A glutamate on an exposed loop marks this site on large ribosomal subunit protein uL22 from an unclassified Spirochaetota bacterium, offering a nanobody both a negative charge and backbone groups for hydrogen bonding. All structures and outcomes here are computed predictions, plausible but unverified by measurement.

Target: MEAKAIGKYFRISAMKLRKVINLIREMSVSDALAILKVMPNKGARIAFKVIHSARANFKDVNREVSADGLVIKSICADEAPVLKRFLPRARGRADMMRKQNAHLTVVVALPAPEEKK

Starting nanobody: EVQLVESGGGLVQAGESLRLSCAASGSDISDRFVGWYRQPPGKQREGVAAILRAGFPVYAESVKGRFAISKANAKNTVYLQMNSLRPEDTAVYYCKVSIGFRLYWGQGTQVTVSS

Computed backbone of the complex, before any changes:
């Protein structure tokens, strides 16, 4: 039982975002949110947002299950490609939209049940 | 199999200090999140302090400046130094580690602070 959230095109390098998510990898969702809330950097705010969304997605599907047991199963930052545009390039300028963007993918899950017997 | 064993609890008077230990076996916790939690009588378990990966400590507001968390990687052990104890610090204290998408808890150690 798991849920996923993806945040795309955050204005942060994938490397900077990885520094934050490596600190919280495999942590319980509740602990991660509490810690990220008090960290004073942009990467922490981004991670908080996407993890919070993954928890909300889990709760939407599993309304009677407590989210207190959720663990971060997977958290990955990837370099974002440039989005395909519907409009032609404006102004003909040589300025590339060279921006360091990242996608953040979070999967949250309940731990495997161990008191089955 | 991963096991956590807390020790160092006891009965103390307000203003005194205790040092809790969380010894881990079955897995190396040197590169892991390790947290201390407490459950006061009749209340839900709450976070107290934690060491993040890379050794960065975080504290609950109610214990900042009084408690200090540290790690002895050679002993696979995390410590919680509790200074200036107050009666409201009375609780069962637990340590927790997250490994391989599983949460492991210790059995807890009782801390009782009398006035």
């Amino acid at each position: 039982m798991e849920a996923k959230a993806i945040g795309k095109y955050f204005r942060i390098s994938a490397m900077k975002l990885r520094k934050v998510i490596n600190l919280i990898r495999e942590m319980s969702v509740s602990d991660a949110l509490a810690i990220l809330k008090v960290m004073p950097n942009k990467g922490a705010r981004i991670a908080f947002k996407v993890i919070h969304s993954a928890r909300a997605n889990f709760k939407d599907v599993n309304r009677e299950v407590s989210a207190d047991g959720l663990v971060i199963k997977s958290i990955c930052a990837d370099e974002a490609p440039v989005l395909k545009r519907f409009l032609p390039r404006a102004r003909g300028r040589a300025d590339m939209m060279r921006k360091q963007n990242a996608h953040l993918t979070v999967v949250v899950a309940l731990p495997a049940p161990e008191e089955k017997k | 199999e991963v096991q956590l064993v807390e020790s160092g609890g006891g009965l103390v008077q307000a203003g005194e200090s205790l040092r809790l230990s969380c010894a881990a076996s079955g897995s190396d916790i040197s590169d892991r999140f390790v947290g201390w939690y407490r459950q006061p009588p009749g209340k839900q378990r709450e976070g107290v302090a934690a060491i993040l990966r890379a050794g960065f400590p975080v504290y609950a507001e109610s214990v900042k400046g009084r408690f200090a968390i540290s790690k002895a990687n050679a002993k696979n052990t995390v410590y919680l130094q509790m200074n200036s104890l107050r009666p409201e610090d009375t609780a069962v204290y637990y340590c927790k580690v997250s490994i391989g998408f599983r949460l492991y808890w210790g059995q807890g150690t009782q801390v009782t602070v009398s006035s």

Numbering is sequential along each chain, not by antibody convention. Initially, binder Arg32 (CDR1) and Arg53 (CDR2) form salt bridges with that glutamate, target Glu26. Each step alters the template, the best design so far, and only improvements are carried forward.

## Step 1: positions 102 and 103

Against the template, p.Arg102Tyr with p.Leu103Gln is predicted to make a poorer binder. In CDR3, Arg102 grazes target Ala112 and Glu114, while Leu103 rests on target Val71. The variant has no reliable pose to explain the decline.

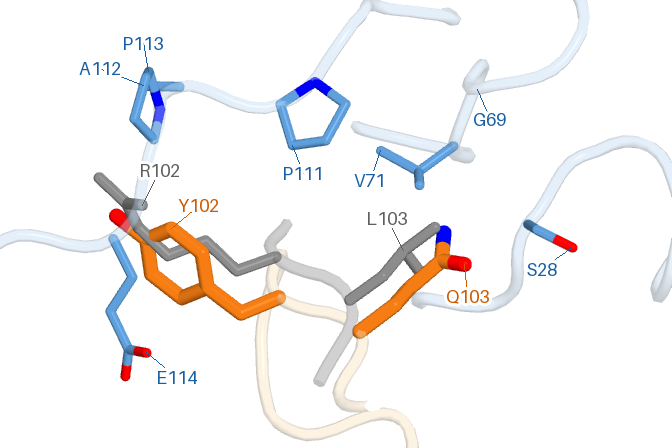
Substitutions p.Arg102Tyr and p.Leu103Gln, with old side chains gray, new ones orange and target residues, including Val71 and Glu114, blue. These views use one predicted model apiece and draw its polar contacts as dashes; only those that persist from model to model count as bonds in the text.

## Step 2: positions 98 and 103

The predicted effect of p.Ser98Ala with p.Leu103Gln on binding is positive, and both enter the template. Gln103 trades leucine's contact with target Val71 for a hydrogen bond to the target's Glu26 backbone, plausibly anchoring CDR3. Ala98 only brushes that glutamate, and binder Phe33 leaves target Asp31.

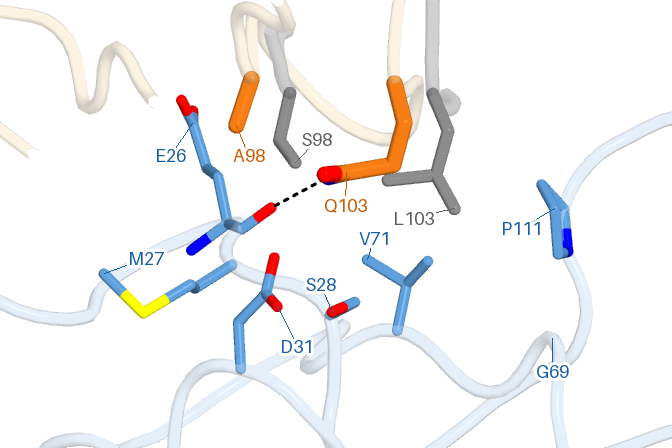
Substitutions p.Ser98Ala and p.Leu103Gln with target Glu26, Ser28 and Val71.

## Step 3: positions 54 and 100

Computed for p.Ala54Arg with p.Gly100Leu: essentially unaltered binding. Arg54 settles against target Leu23, and Leu100 keeps the backbone hydrogen bond to target Glu26. Extra packing appears elsewhere without evident benefit.

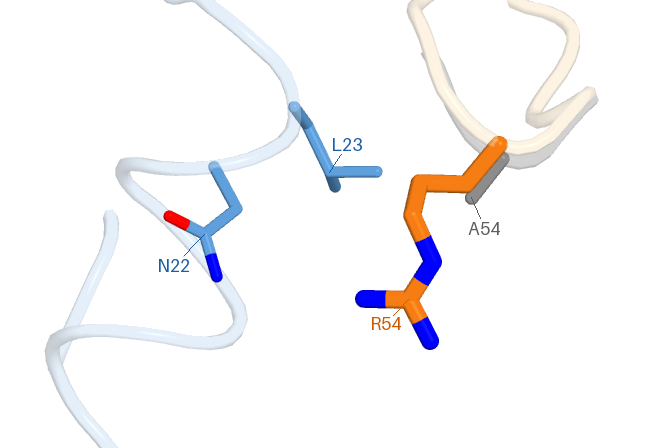
Substitution p.Ala54Arg with target Asn22 and Leu23.

## Step 4: positions 32 and 52

With p.Arg32Ala and p.Leu52Phe, the binder is expected to underperform the template badly. No dependable pose emerges. Alanine cannot keep the salt bridge to target Glu26, and phenylalanine may fit poorly where leucine meets target Leu23 and Ile35.

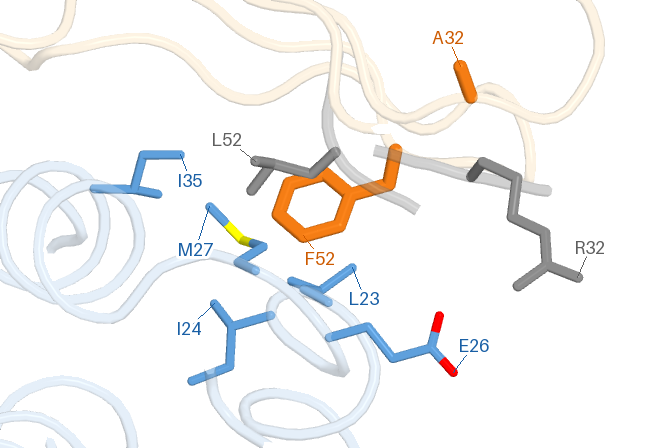
Substitutions p.Arg32Ala and p.Leu52Phe with target Leu23, Glu26 and Ile35.

## Step 5: positions 101 and 102

When p.Phe101Leu and p.Arg102Tyr are modeled, the complex is stabilized, and both are kept. Leu101 retains target Val71, Lys73 and Pro111. Where arginine hardly made contact, Tyr102 lies against target Pro111, Pro113 and Glu114 and hydrogen-bonds to the target's Ala112 backbone. Binder Tyr104 also gains packing against that glutamate.

Aromatic rings stack well on prolines, which may explain the gain. Yet Tyr102 also appeared in step 1, so its neighbors seem to matter.

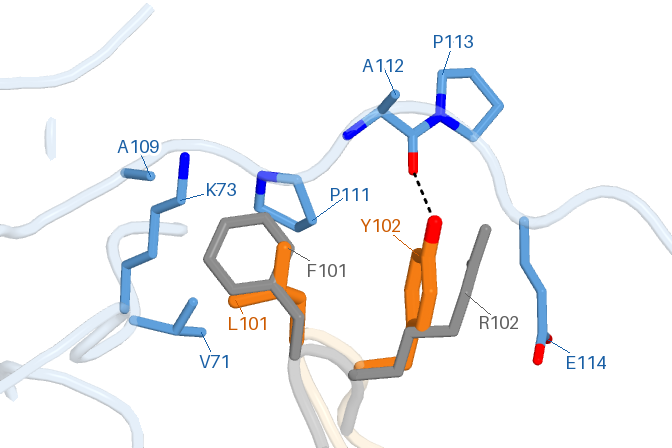
Substitutions p.Phe101Leu and p.Arg102Tyr with target Lys73, Pro111 and Pro113.

## Step 6: positions 52 and 104

Against the template, p.Leu52Gly with p.Tyr104Phe is predicted to make a far poorer binder. Its placement is uncertain, but glycine removes the side chain covering target Leu23 and Ile35, and phenylalanine lacks a hydroxyl to offer target Glu114.

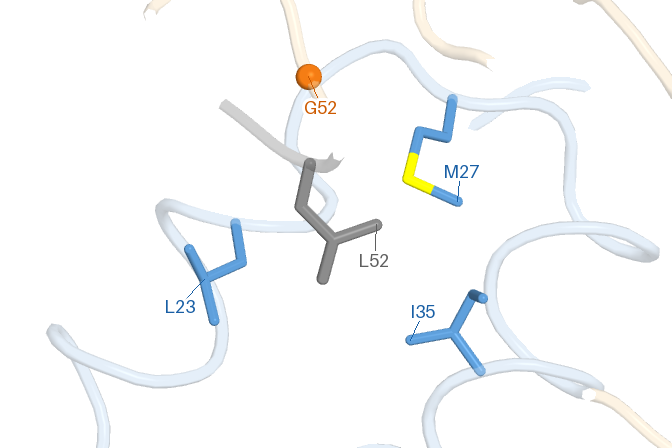
Substitution p.Leu52Gly with target Leu23 and Ile35.

## Step 7: positions 101 and 102

The computed effect of p.Leu101Tyr with p.Tyr102Lys on binding is strongly negative. Tyr101 exchanges target Pro111 for Glu26. Lys102 merely skims target Ala112, and binder Tyr104 loses target Glu114, suggesting that the proline-rich stretch is released.

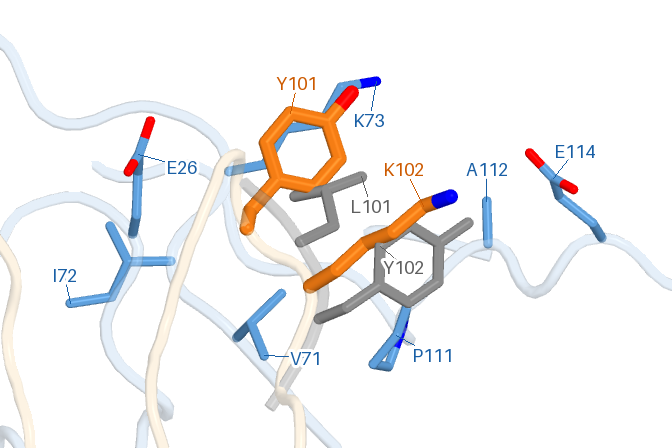
Substitutions p.Leu101Tyr and p.Tyr102Lys with target Glu26, Lys73 and Ala112.

## Step 8: positions 30 and 100

Computed for p.Ser30Asp with p.Gly100Arg: about the same binding. Position 30 makes no lasting contact either way. Arg100 gives up the backbone hydrogen bond to target Glu26, so that bond appears dispensable here.

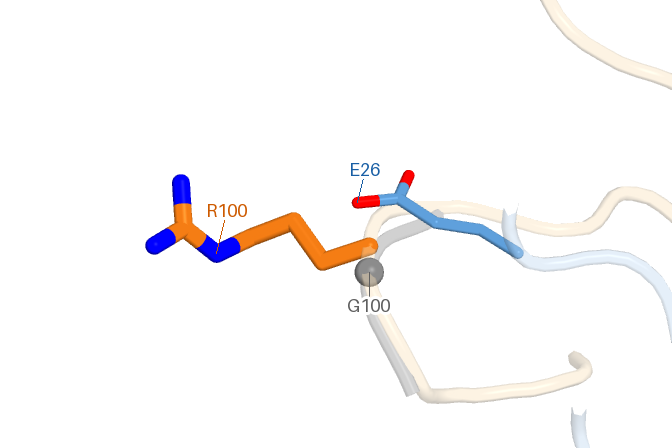
Substitution p.Gly100Arg with target Glu26.

## Step 9: positions 33 and 102

With p.Phe33Arg and p.Tyr102Asp, the binder is expected to fall far below the template. There is no trustworthy pose. Both substitutions put charge where a ring met nonpolar surface, at target Met27 and the target prolines respectively, which is probably costly.

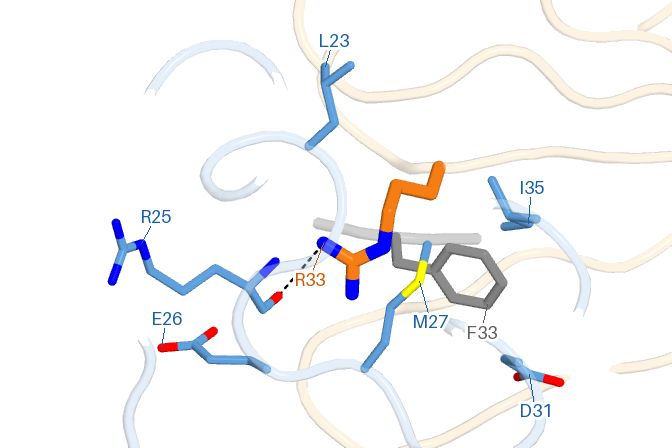
Substitution p.Phe33Arg with target Met27 and Asp31.

## Step 10: positions 33 and 100

When p.Phe33Leu and p.Gly100Asp are modeled, the complex is greatly destabilized. Its geometry is unresolved, but leucine may cover target Met27 less well than phenylalanine, and aspartate may repel target Glu26.

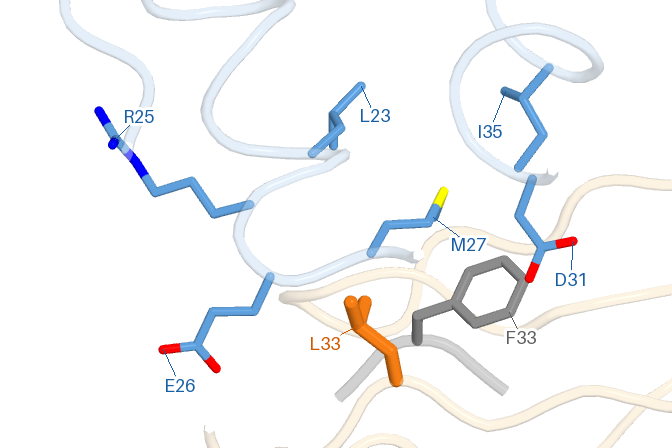
Substitution p.Phe33Leu with target Met27 and Ile35.

## Step 11: positions 100 and 102

Against the template, p.Gly100Asp with p.Tyr102Arg is predicted to make a much poorer binder. Asp100 sits near the like charge of target Glu26, whose backbone loses its bond to binder Gln103. Arg102 keeps the bond to target Ala112 but abandons the prolines, and binder Tyr104 disengages. Either substitution could be responsible.

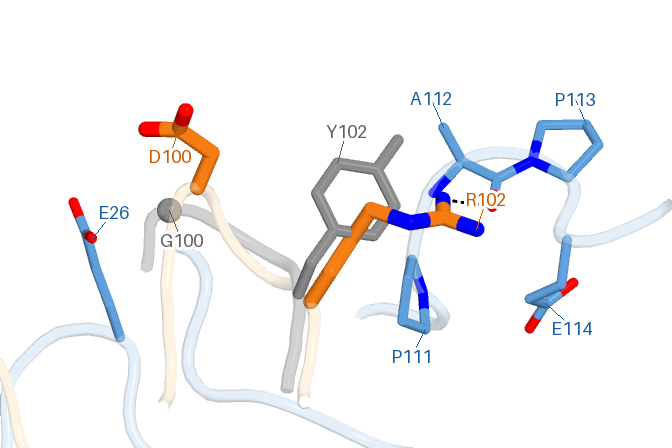
Substitutions p.Gly100Asp and p.Tyr102Arg with target Glu26, Ala112 and Glu114.

## Step 12: positions 32 and 104

The predicted effect of p.Arg32Gly with p.Tyr104Leu on binding is severely negative. No credible pose results, though neither new side chain could reproduce the original salt bridge to target Glu26 or hydrogen bond to target Glu114.

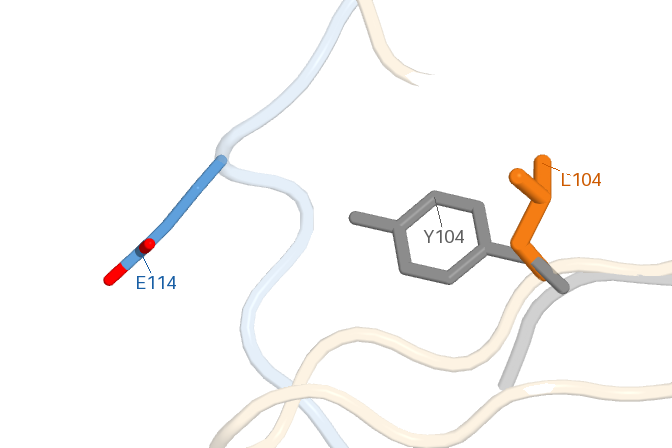
Substitution p.Tyr104Leu with target Glu114.

## Step 13: positions 98 and 100

Computed for p.Ala98Ile with p.Gly100Asp: much weaker binding. The bulkier Ile98 reaches target Met27 and Ser28, but binder positions 32, 100 and 103 all lose their bonds to target Glu26. The added packing apparently cannot compensate.

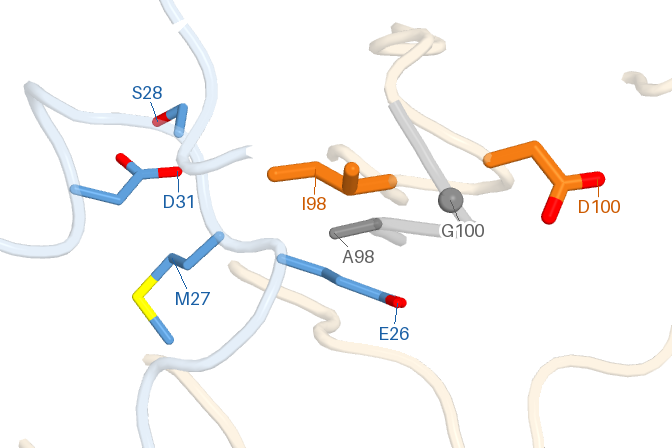
Substitutions p.Ala98Ile and p.Gly100Asp with target Glu26, Met27 and Ser28.

## Step 14: positions 54 and 57

With p.Ala54Gly and p.Pro57Leu, the binder is expected to outperform the template, and both carry forward. Gly54 drops a faint contact with target Leu23, and position 57 has no steady partner before or after. Contacts do not explain the gain; a freer CDR2 backbone is one possibility.

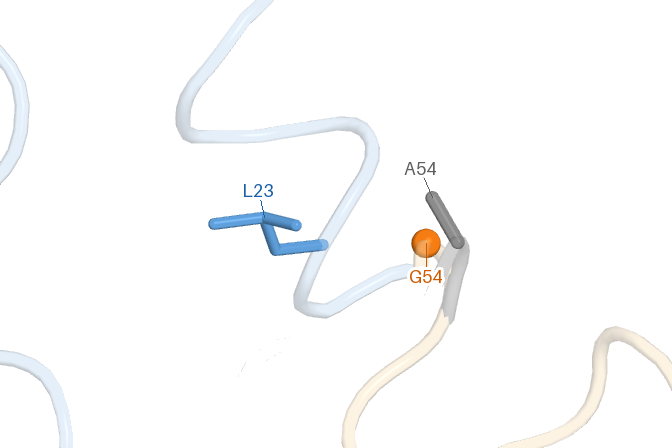
Substitution p.Ala54Gly with target Leu23.

## Step 15: positions 30 and 56

When p.Ser30Asp and p.Phe56Leu are modeled, the complex is largely unaffected. Asp30 again finds no partner. Leu56 nestles against target Leu23, which phenylalanine only grazed, without apparent advantage.

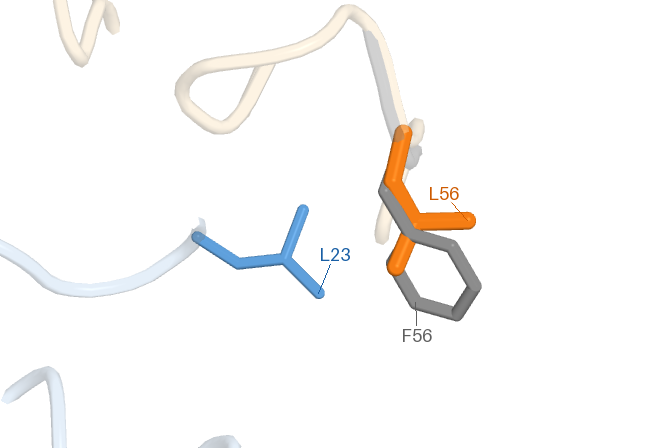
Substitution p.Phe56Leu with target Leu23.

## Step 16: positions 103 and 104

Against the template, p.Gln103Asn with p.Tyr104His is predicted to make a far poorer binder. Asn103 loses the bond to the target's Glu26 backbone and scarcely reaches target Ser28 and Val71, while His104 loses target Glu114. Both remain polar but may be too short.

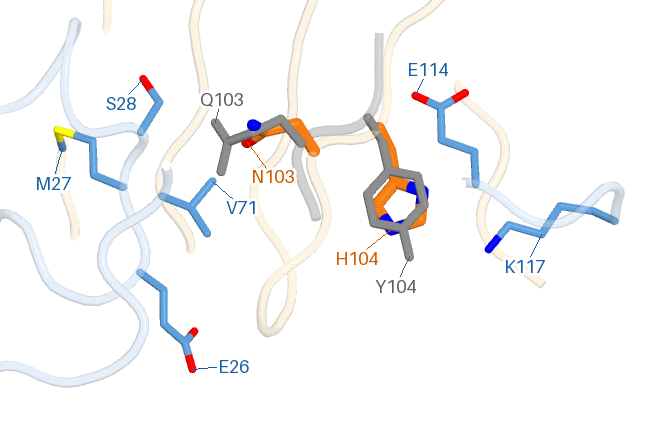
Substitutions p.Gln103Asn and p.Tyr104His with target Glu26, Val71 and Glu114.

## Step 17: positions 53 and 104

The modeled effect of p.Arg53Trp with p.Tyr104Asn on binding is sharply negative. The binder cannot be placed with confidence. Tryptophan cannot replace arginine's salt bridge to target Glu26, and asparagine may fall short of target Glu114.

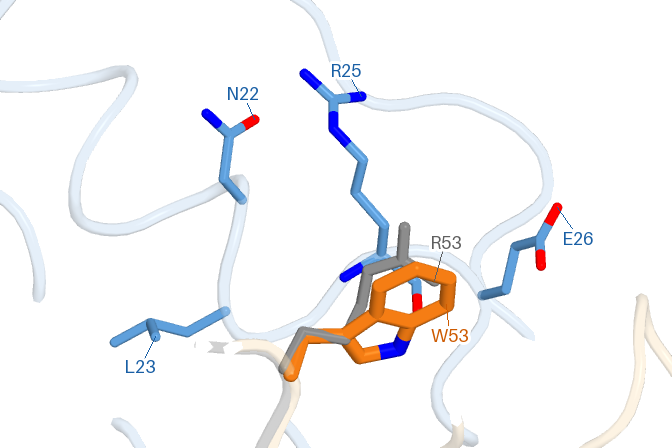
Substitution p.Arg53Trp with target Leu23, Arg25 and Glu26.

## Step 18: positions 52 and 98

Computed for p.Leu52Ile with p.Ala98Leu: far weaker binding. No clear pose is found. Isoleucine branches nearer the backbone and may fit target Leu23 and Ile35 poorly, while Leu98 may crowd the target's Glu26 loop.

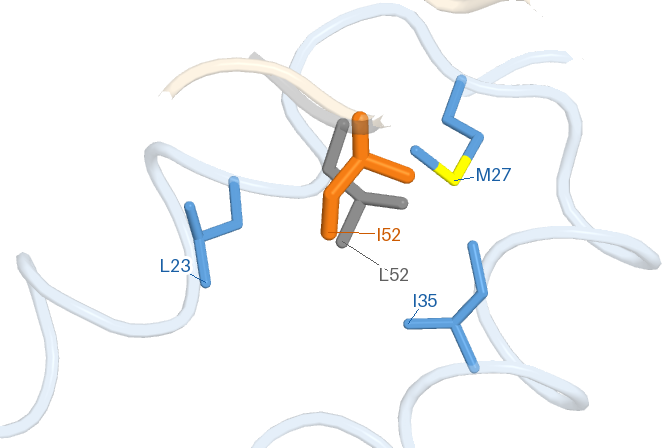
Substitution p.Leu52Ile with target Leu23 and Ile35.

## The resulting design

The best design comes from step 14 and carries p.Ala54Gly, p.Pro57Leu, p.Ser98Ala, p.Phe101Leu, p.Arg102Tyr and p.Leu103Gln. It is predicted to bind far better than the starting nanobody, with moderate confidence in the interface.

Final sequence: EVQLVESGGGLVQAGESLRLSCAASGSDISDRFVGWYRQPPGKQREGVAAILRGGFLVYAESVKGRFAISKANAKNTVYLQMNSLRPEDTAVYYCKVAIGLYQYWGQGTQVTVSS

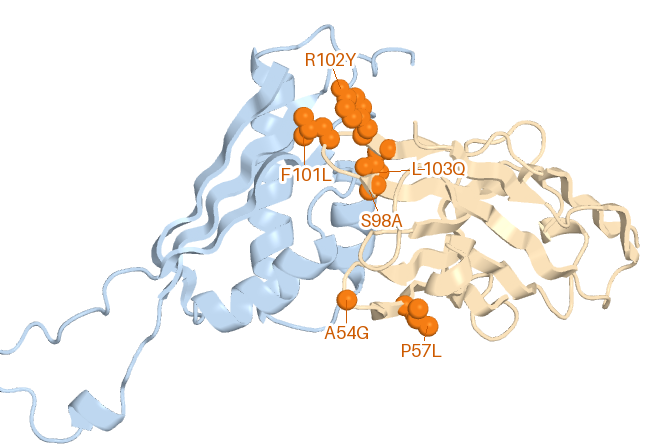
The final complex, with the target pale blue, the binder pale orange and side chains that differ from the start as orange spheres.

## What this target wants

The predictions favor surrounding target Glu26 with positive charge from binder Arg32 and Arg53, plus Gln103, whose amide is long enough to reach its backbone. They favor nonpolar cover nearby: binder Phe33 on target Met27, and binder Leu52 on target Leu23 and Ile35. Binder Tyr37 and Lys96 engage target Asp31, and binder Val58 meets target Ile35, though these positions are untested.

In CDR3, the favored arrangement puts Leu101 against target Lys73 and Pro111, a ring at 102 against target Pro111 and Glu114, and a hydrogen-bonding tyrosine at 104 beside that glutamate.

In the binder, the predictions disfavor aspartate at 100, bulk at 98, charge at 102, and replacements at 32, 33, 52, 53 or 104. Because substitutions come in pairs, each single-position preference remains an inference.